The target is an NAD-binding protein from Streptomyces, possibly a single domain of it. The site is a surface of beta strands and adjoining loops, and the binder is a nanobody. Every structure and binding outcome here is computed from models of the interface, and none is measured.

Target sequence: MQSLAERRPESAVVIGAGYTGPEMAEAVTTRGIEVTQIEALPEILPTVDRELGALVRDELISQGVEVITGTQVSTITRASSDDVLHVRATGPDGRAFTRGTGLVLGPGVG

Starting nanobody: QVQLQESGGGVVGPGGSLRLACAFSGRSASSYNMAWFRQTPGEERDFVAAISGSGHTTSYGDFVEGRFTITRDNAKNTVNLQMNFLKPEDTADYYCAAGRSNYLEVGYDYWGQGTQVTVSS

Numbering is sequential along each chain and follows no antibody scheme. At the start, the binder's CDR2 loop meets target Glu10, Glu34 and Arg99, its framework pairs with target Arg88 and Arg95, and its CDR3 touches target Pro92 and Phe97. Each design is built on the current lead, the best so far.

Problem: What is the predicted binding consequence of editing tyrosine 103 to arginine?

Solution: Improvement, and this becomes the current lead. In CDR3, tyrosine hydrogen-bonds to the backbone of target Arg95 and rests against target Phe97. Arginine gives up the bond, keeps Phe97 and reaches target Ile68. The new fit may outweigh the repulsion from nearby target Arg99.

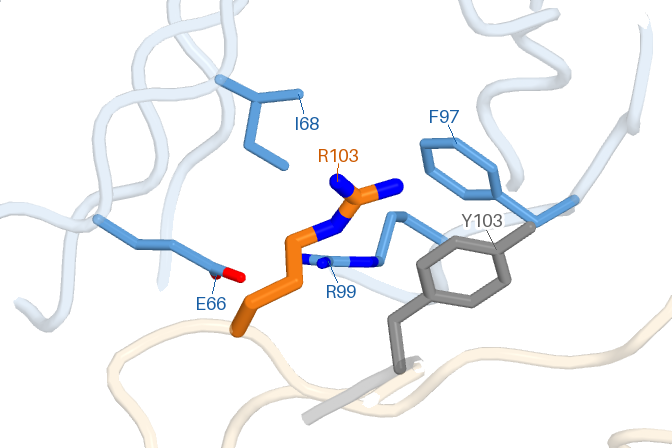
Tyrosine 103 (gray) to arginine (orange), with the old binder laid onto the new pose and target Glu66, Ile68, Phe97 and Arg99 in blue. Each close-up shows one of several predicted models, with close polar atoms joined by dashes; the text counts only contacts that most of the models share.

Problem: With threonine 57 to leucine, is the nanobody expected to bind less or more avidly than the current lead?

Solution: Less avidly in the model, so threonine stays. This CDR2 residue hydrogen-bonds to target Glu34 through both backbone and side chain. Leucine offers only packing against target Ser11 and Glu34, apparently a poor trade here.

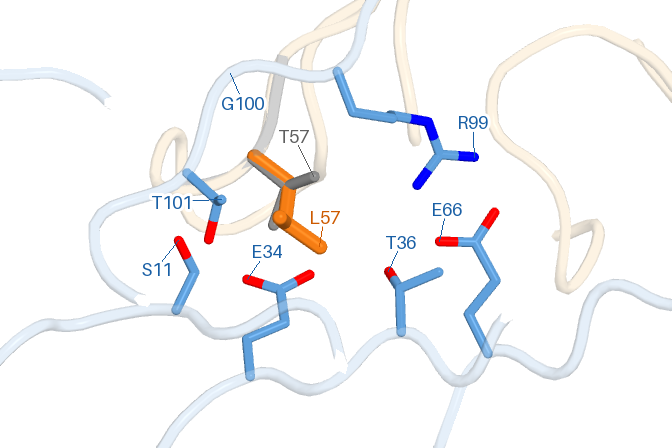
Threonine 57 to leucine, near target Ser11, Glu34 and Thr36.

Problem: True or false: arginine 103 to glutamine weakens predicted binding.

Solution: False; predicted binding barely shifts, and arginine stays. Glutamine keeps target Ile68, loses Phe97 and removes the like charge beside target Arg99. Binder Asn102 gains contacts with target Ile61 and Val67, while binder Ser59 loses its bond to Arg99. These changes may cancel.

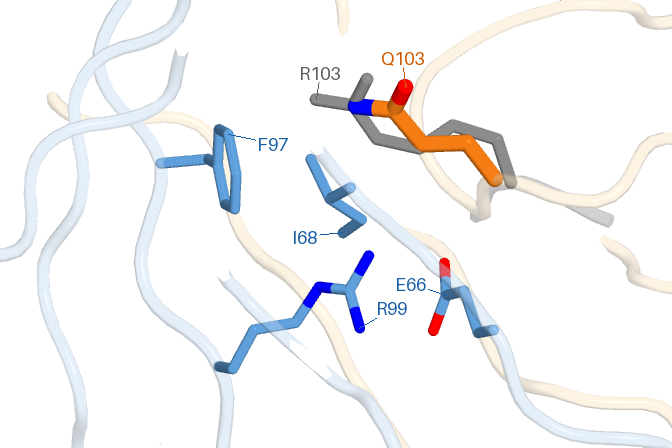
Arginine 103 to glutamine, near target Ile68, Phe97 and Arg99.

Problem: Does serine 59 to threonine favour or disfavour modelled binding?

Solution: It disfavours modelled binding and is dropped. Both CDR2 side chains hydrogen-bond to target Arg99. Threonine also leans against it, and binder Asn102 reaches target Ile61, so the contacts do not explain the decline.

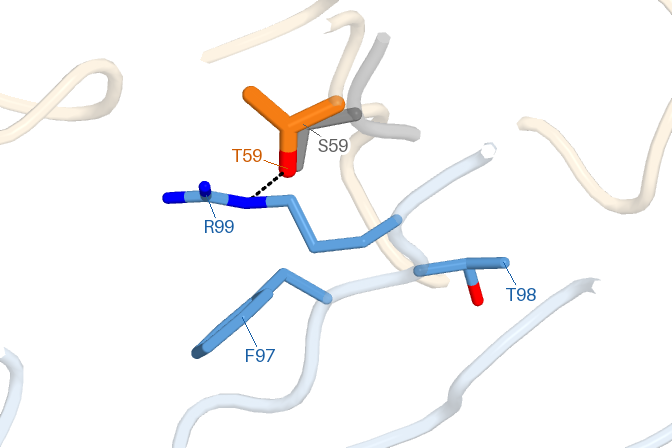
Serine 59 to threonine, beside target Phe97, Thr98 and Arg99.

Problem: In what direction, if any, does serine 54 to arginine move predicted binding?

Solution: Upward, and the edit joins the current lead. In CDR2, serine's hydrogen bond to target Glu34 gives way to packing against that residue, which binder His56 now shares. A long, positive side chain plausibly suits this acidic patch, although no salt bridge appears.

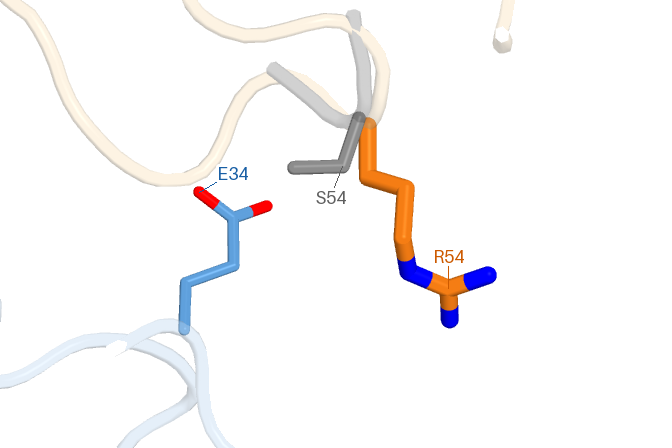
Serine 54 to arginine, beside target Glu34.

Problem: What verdict describes the computed effect on binding of serine 52 to histidine?

Solution: None, so serine stays. Histidine preserves this CDR2 position's hydrogen bond to target Glu34 and adds packing against it. The extra bulk seems to contribute little.

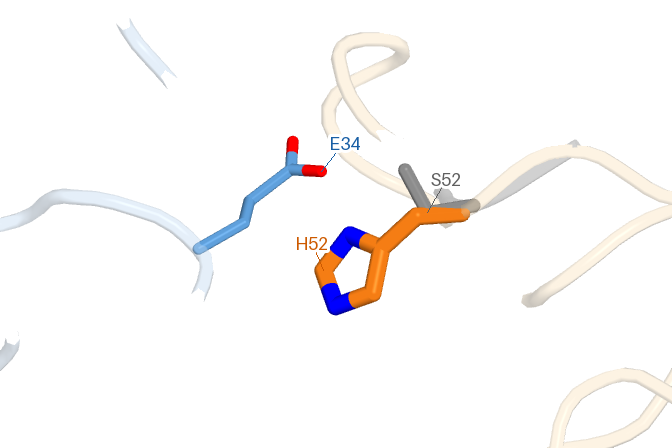
Serine 52 to histidine, beside target Glu34.

Problem: A design combines threonine 57 to leucine, arginine 103 to tyrosine and glutamate 105 to asparagine. Is it predicted to bind less or more avidly than the current lead?

Solution: About equally avidly by prediction, so none is kept. Leu57 trades a hydrogen bond to target Glu34 for packing against target Ser11, Glu34, Val35 and Thr101. Tyr103 leaves target Ile68 and Arg99 for Glu66 and the Val67 backbone. In CDR3, Asn105 escapes repulsion from target Glu66, but loses target Phe97 and turns a salt bridge with Arg99 into a hydrogen bond. Gains and losses may balance.

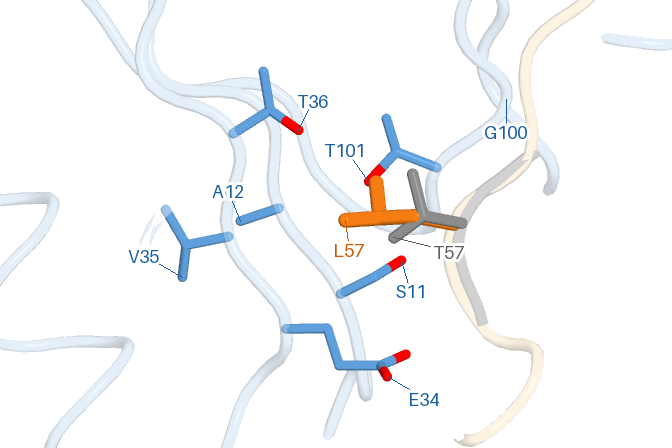
Threonine 57 to leucine, among target Ser11, Glu34, Val35 and Thr101.

Problem: True or false: glycine 53 to lysine is expected to make a weaker binder.

Solution: False; expected binding hardly moves, and glycine stays. Neither residue makes a lasting target contact from this CDR2 position, which probably explains the indifference.

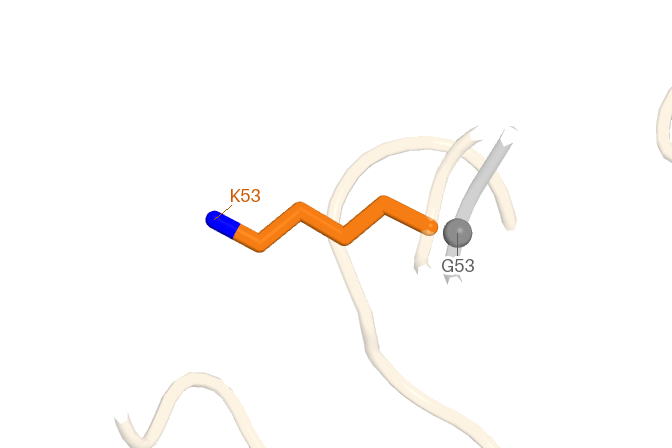
Glycine 53 to lysine, with no target residue close enough to draw.

Problem: Does the model suggest that serine 59 to aspartate favours or disfavours binding?

Solution: It strongly disfavours predicted binding and is discarded. Serine hydrogen-bonds to target Arg99 and lies against it. Aspartate looks like a natural partner for arginine, yet the binder can no longer be placed reliably, leaving no contacts to explain why.

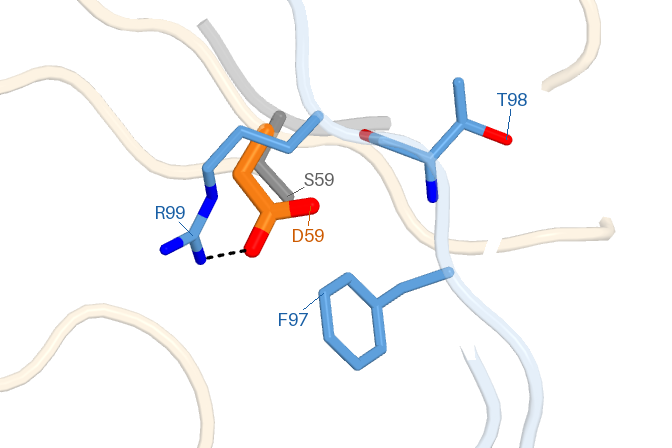
Serine 59 to aspartate, with target Phe97, Thr98 and Arg99.

Problem: Which way, if any, do glycine 53 to lysine, threonine 57 to leucine and glutamate 105 to asparagine together move computed binding?

Solution: Upward, and all three enter the current lead. The backbones of binder Lys53 and Arg54 now hydrogen-bond to target Glu34, perhaps replacing the bond lost with Thr57, while Leu57 nestles against target Ser11, Glu34, Val35 and Thr101. Asn105 swaps the salt bridge with target Arg99 for a hydrogen bond and removes a negative charge beside target Glu66. Binder Asn102 gains target Ile61 and Gly64, while binder Arg103 leaves Ile68.

No single edit earns the credit. On earlier leads, lysine alone is neutral and leucine alone is worse, which suggests that the edits depend on their context.

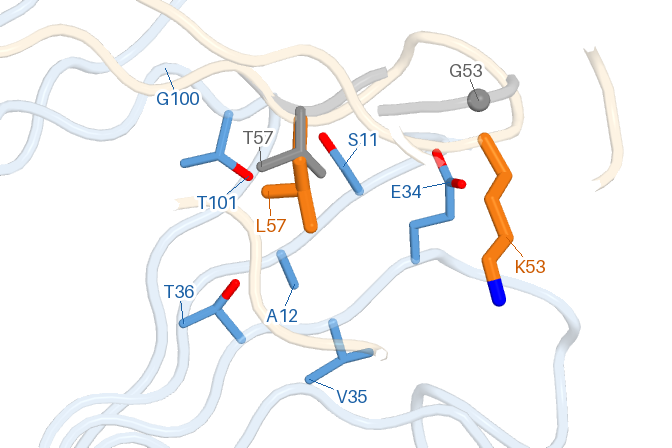
Threonine 57 to leucine and glycine 53 to lysine, with target Ser11, Glu34, Val35 and Thr101.

Problem: What happens to predicted binding with leucine 57 to lysine, arginine 103 to asparagine and leucine 104 to tyrosine?

Solution: Decline. The drop is large, and the current lead stands. The edits disturb Leu57's packing, Arg103's salt bridge with target Glu66, and Leu104's contacts with target Glu66 and Arg99. No dependable pose emerges, and the blame cannot be divided.

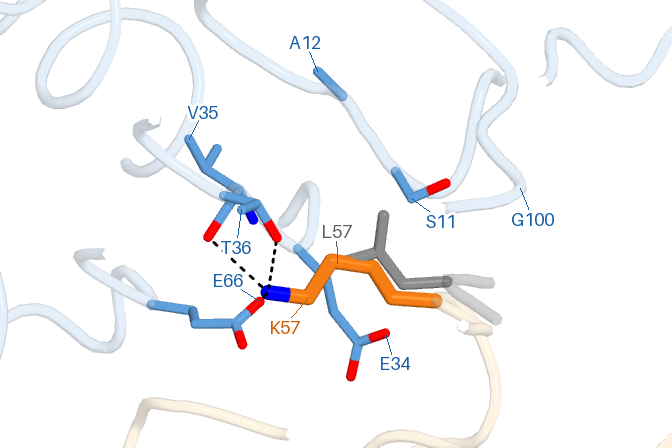
Leucine 57 to lysine, with target Ser11, Glu34 and Val35.

Problem: Should we expect glycine 55 to asparagine to make the nanobody bind less or more avidly?

Solution: Far less avidly, the model predicts, so glycine stays. Gly55 only grazes target Glu34, yet replacing it leaves the binder's placement uncertain. The CDR2 turn may need glycine's small size or backbone freedom.

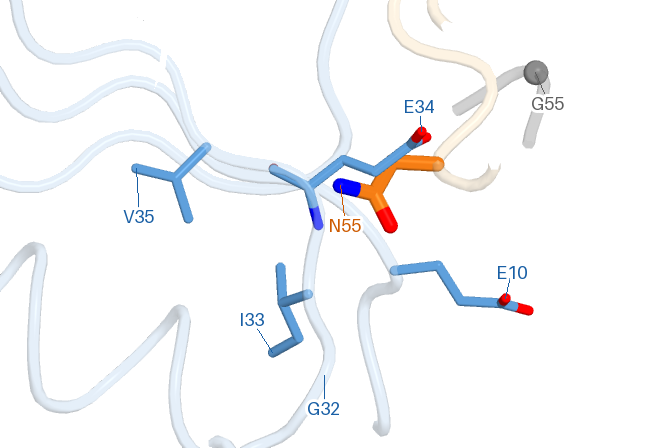
Glycine 55 to asparagine, laid onto the earlier pose near target Glu10, Gly32 and Glu34.

Problem: True or false: arginine 103 to glycine weakens modelled binding.

Solution: False; modelled binding is about the same, and arginine is retained. The salt bridge with target Glu66 dwindles to a passing touch, suggesting that it contributes little, as is common for surface charge pairs.

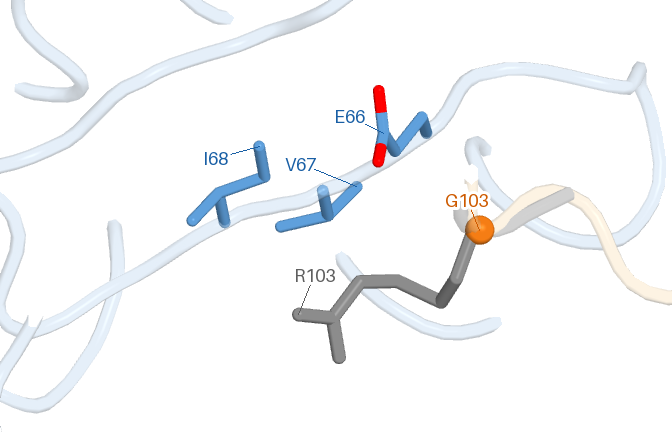
Arginine 103 to glycine, beside target Glu66, Val67 and Ile68.

Problem: Is histidine 56 to arginine predicted to favour or disfavour binding?

Solution: It sharply disfavours predicted binding, so histidine stays. In CDR2, histidine hydrogen-bonds to target Glu10 and lies against Glu10 and Glu34. Arginine keeps that packing, forms a salt bridge with Glu10 and bonds to the backbone of target Gly32. However, binder Lys53 loses its bond to Glu34, and binder Leu57 loses target Thr101. Disturbed neighbours may outweigh the local gains, though the contacts hardly explain so large a drop.

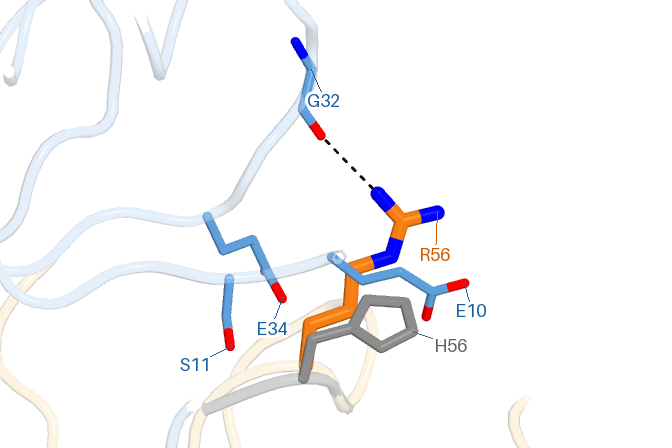
Histidine 56 to arginine, among target Glu10, Ser11, Gly32 and Glu34.

Problem: In what direction, if any, does leucine 104 to proline move expected binding?

Solution: Steeply downward, and leucine stays. This CDR3 leucine rests against target Glu66 and Arg99, with a backbone hydrogen bond to Glu66. Proline holds no stable contact, and binder Asn102 loses target Ile61, Gly64 and Val65. Proline's rigid ring and missing amide hydrogen probably disrupt the loop, despite new contacts elsewhere.

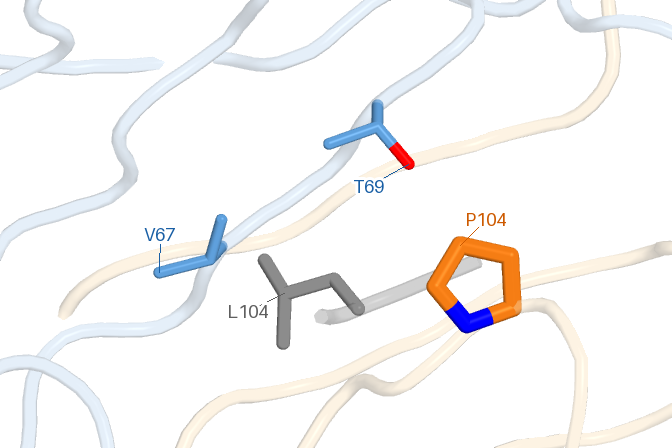
Leucine 104 to proline, with the old binder laid onto the new pose near target Val67 and Thr69.

Problem: What verdict sums up predicted binding after serine 52 to tyrosine, arginine 54 to asparagine and threonine 58 to isoleucine?

Solution: Decline. It is severe, and all three are dropped. In the current lead, Ser52 and Arg54 engage target Glu34, while Thr58 bonds to the backbone of target Gly100, partly through a hydroxyl that isoleucine lacks. The design has no trustworthy pose, and any of these CDR2 edits could be responsible.

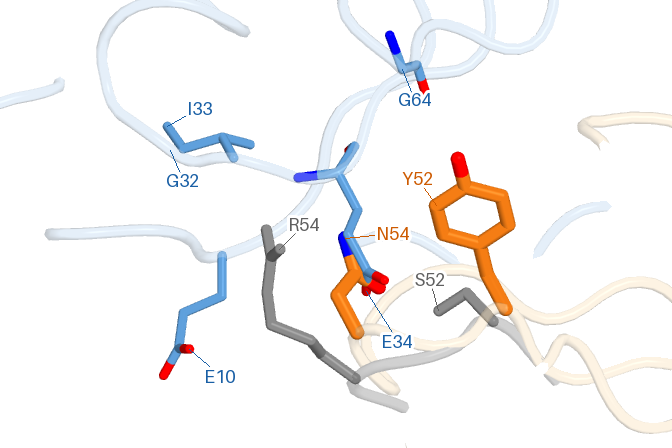
Arginine 54 to asparagine and serine 52 to tyrosine, laid onto the earlier pose near target Glu10, Gly32 and Glu34.

Problem: With leucine 57 to phenylalanine, does the modelled nanobody bind less or more avidly than the current lead?

Solution: Far less avidly in the prediction, so leucine stays. Phenylalanine keeps leucine's partners and adds target Ala12, Val13 and Thr36. But binder Lys53 loses its bond to target Glu34, and binder Leu104 loses its packing against target Glu66. The larger ring may push its neighbours out of place.

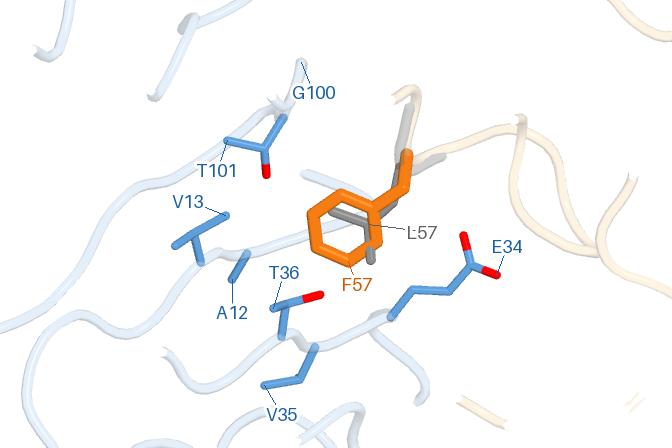
Leucine 57 to phenylalanine, among target Ala12, Val13, Glu34, Thr36 and Thr101.

The best design overall carries glycine 53 to lysine, serine 54 to arginine, threonine 57 to leucine, tyrosine 103 to arginine and glutamate 105 to asparagine. Its interface is confidently modelled, and it is predicted to bind far better than the starting nanobody.

Final sequence: QVQLQESGGGVVGPGGSLRLACAFSGRSASSYNMAWFRQTPGEERDFVAAISKRGHLTSYGDFVEGRFTITRDNAKNTVNLQMNFLKPEDTADYYCAAGRSNRLNVGYDYWGQGTQVTVSS

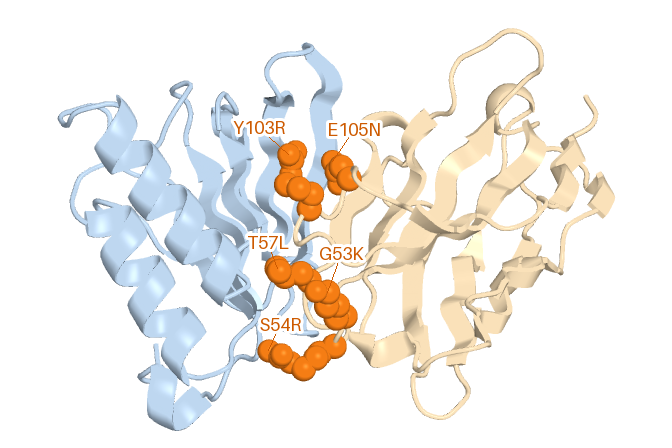
The final complex, with the target pale blue, the binder pale orange and side chains that differ from the start as orange spheres.

The predictions favour a CDR2 that surrounds target Glu34 with hydrogen bonds, many from the backbone. They prefer serine or histidine at binder position 52, arginine at 54, glycine at 55, histidine at 56 beside target Glu10, and a small serine at 59 against target Arg99. Leucine at 57 is favoured in company with Lys53 and Asn105. Binder Thr58, Tyr60 and Asp62 pair backbones with target Gly100, Thr98 and Ala96, while binder Asp46 and Asp62 answer the charges of target Arg95 and Arg88.

In CDR3, the favoured design sets Asn102, Leu104 and a neutral Asn105 around target Glu66 and Arg99. Position 103 is tolerant, with arginine beating tyrosine but glutamine or glycine doing about as well as arginine. The predictions argue against asparagine at 55, arginine at 56, phenylalanine at 57, threonine or aspartate at 59 and proline at 104, even where an edit promises extra contacts or an attractive charge.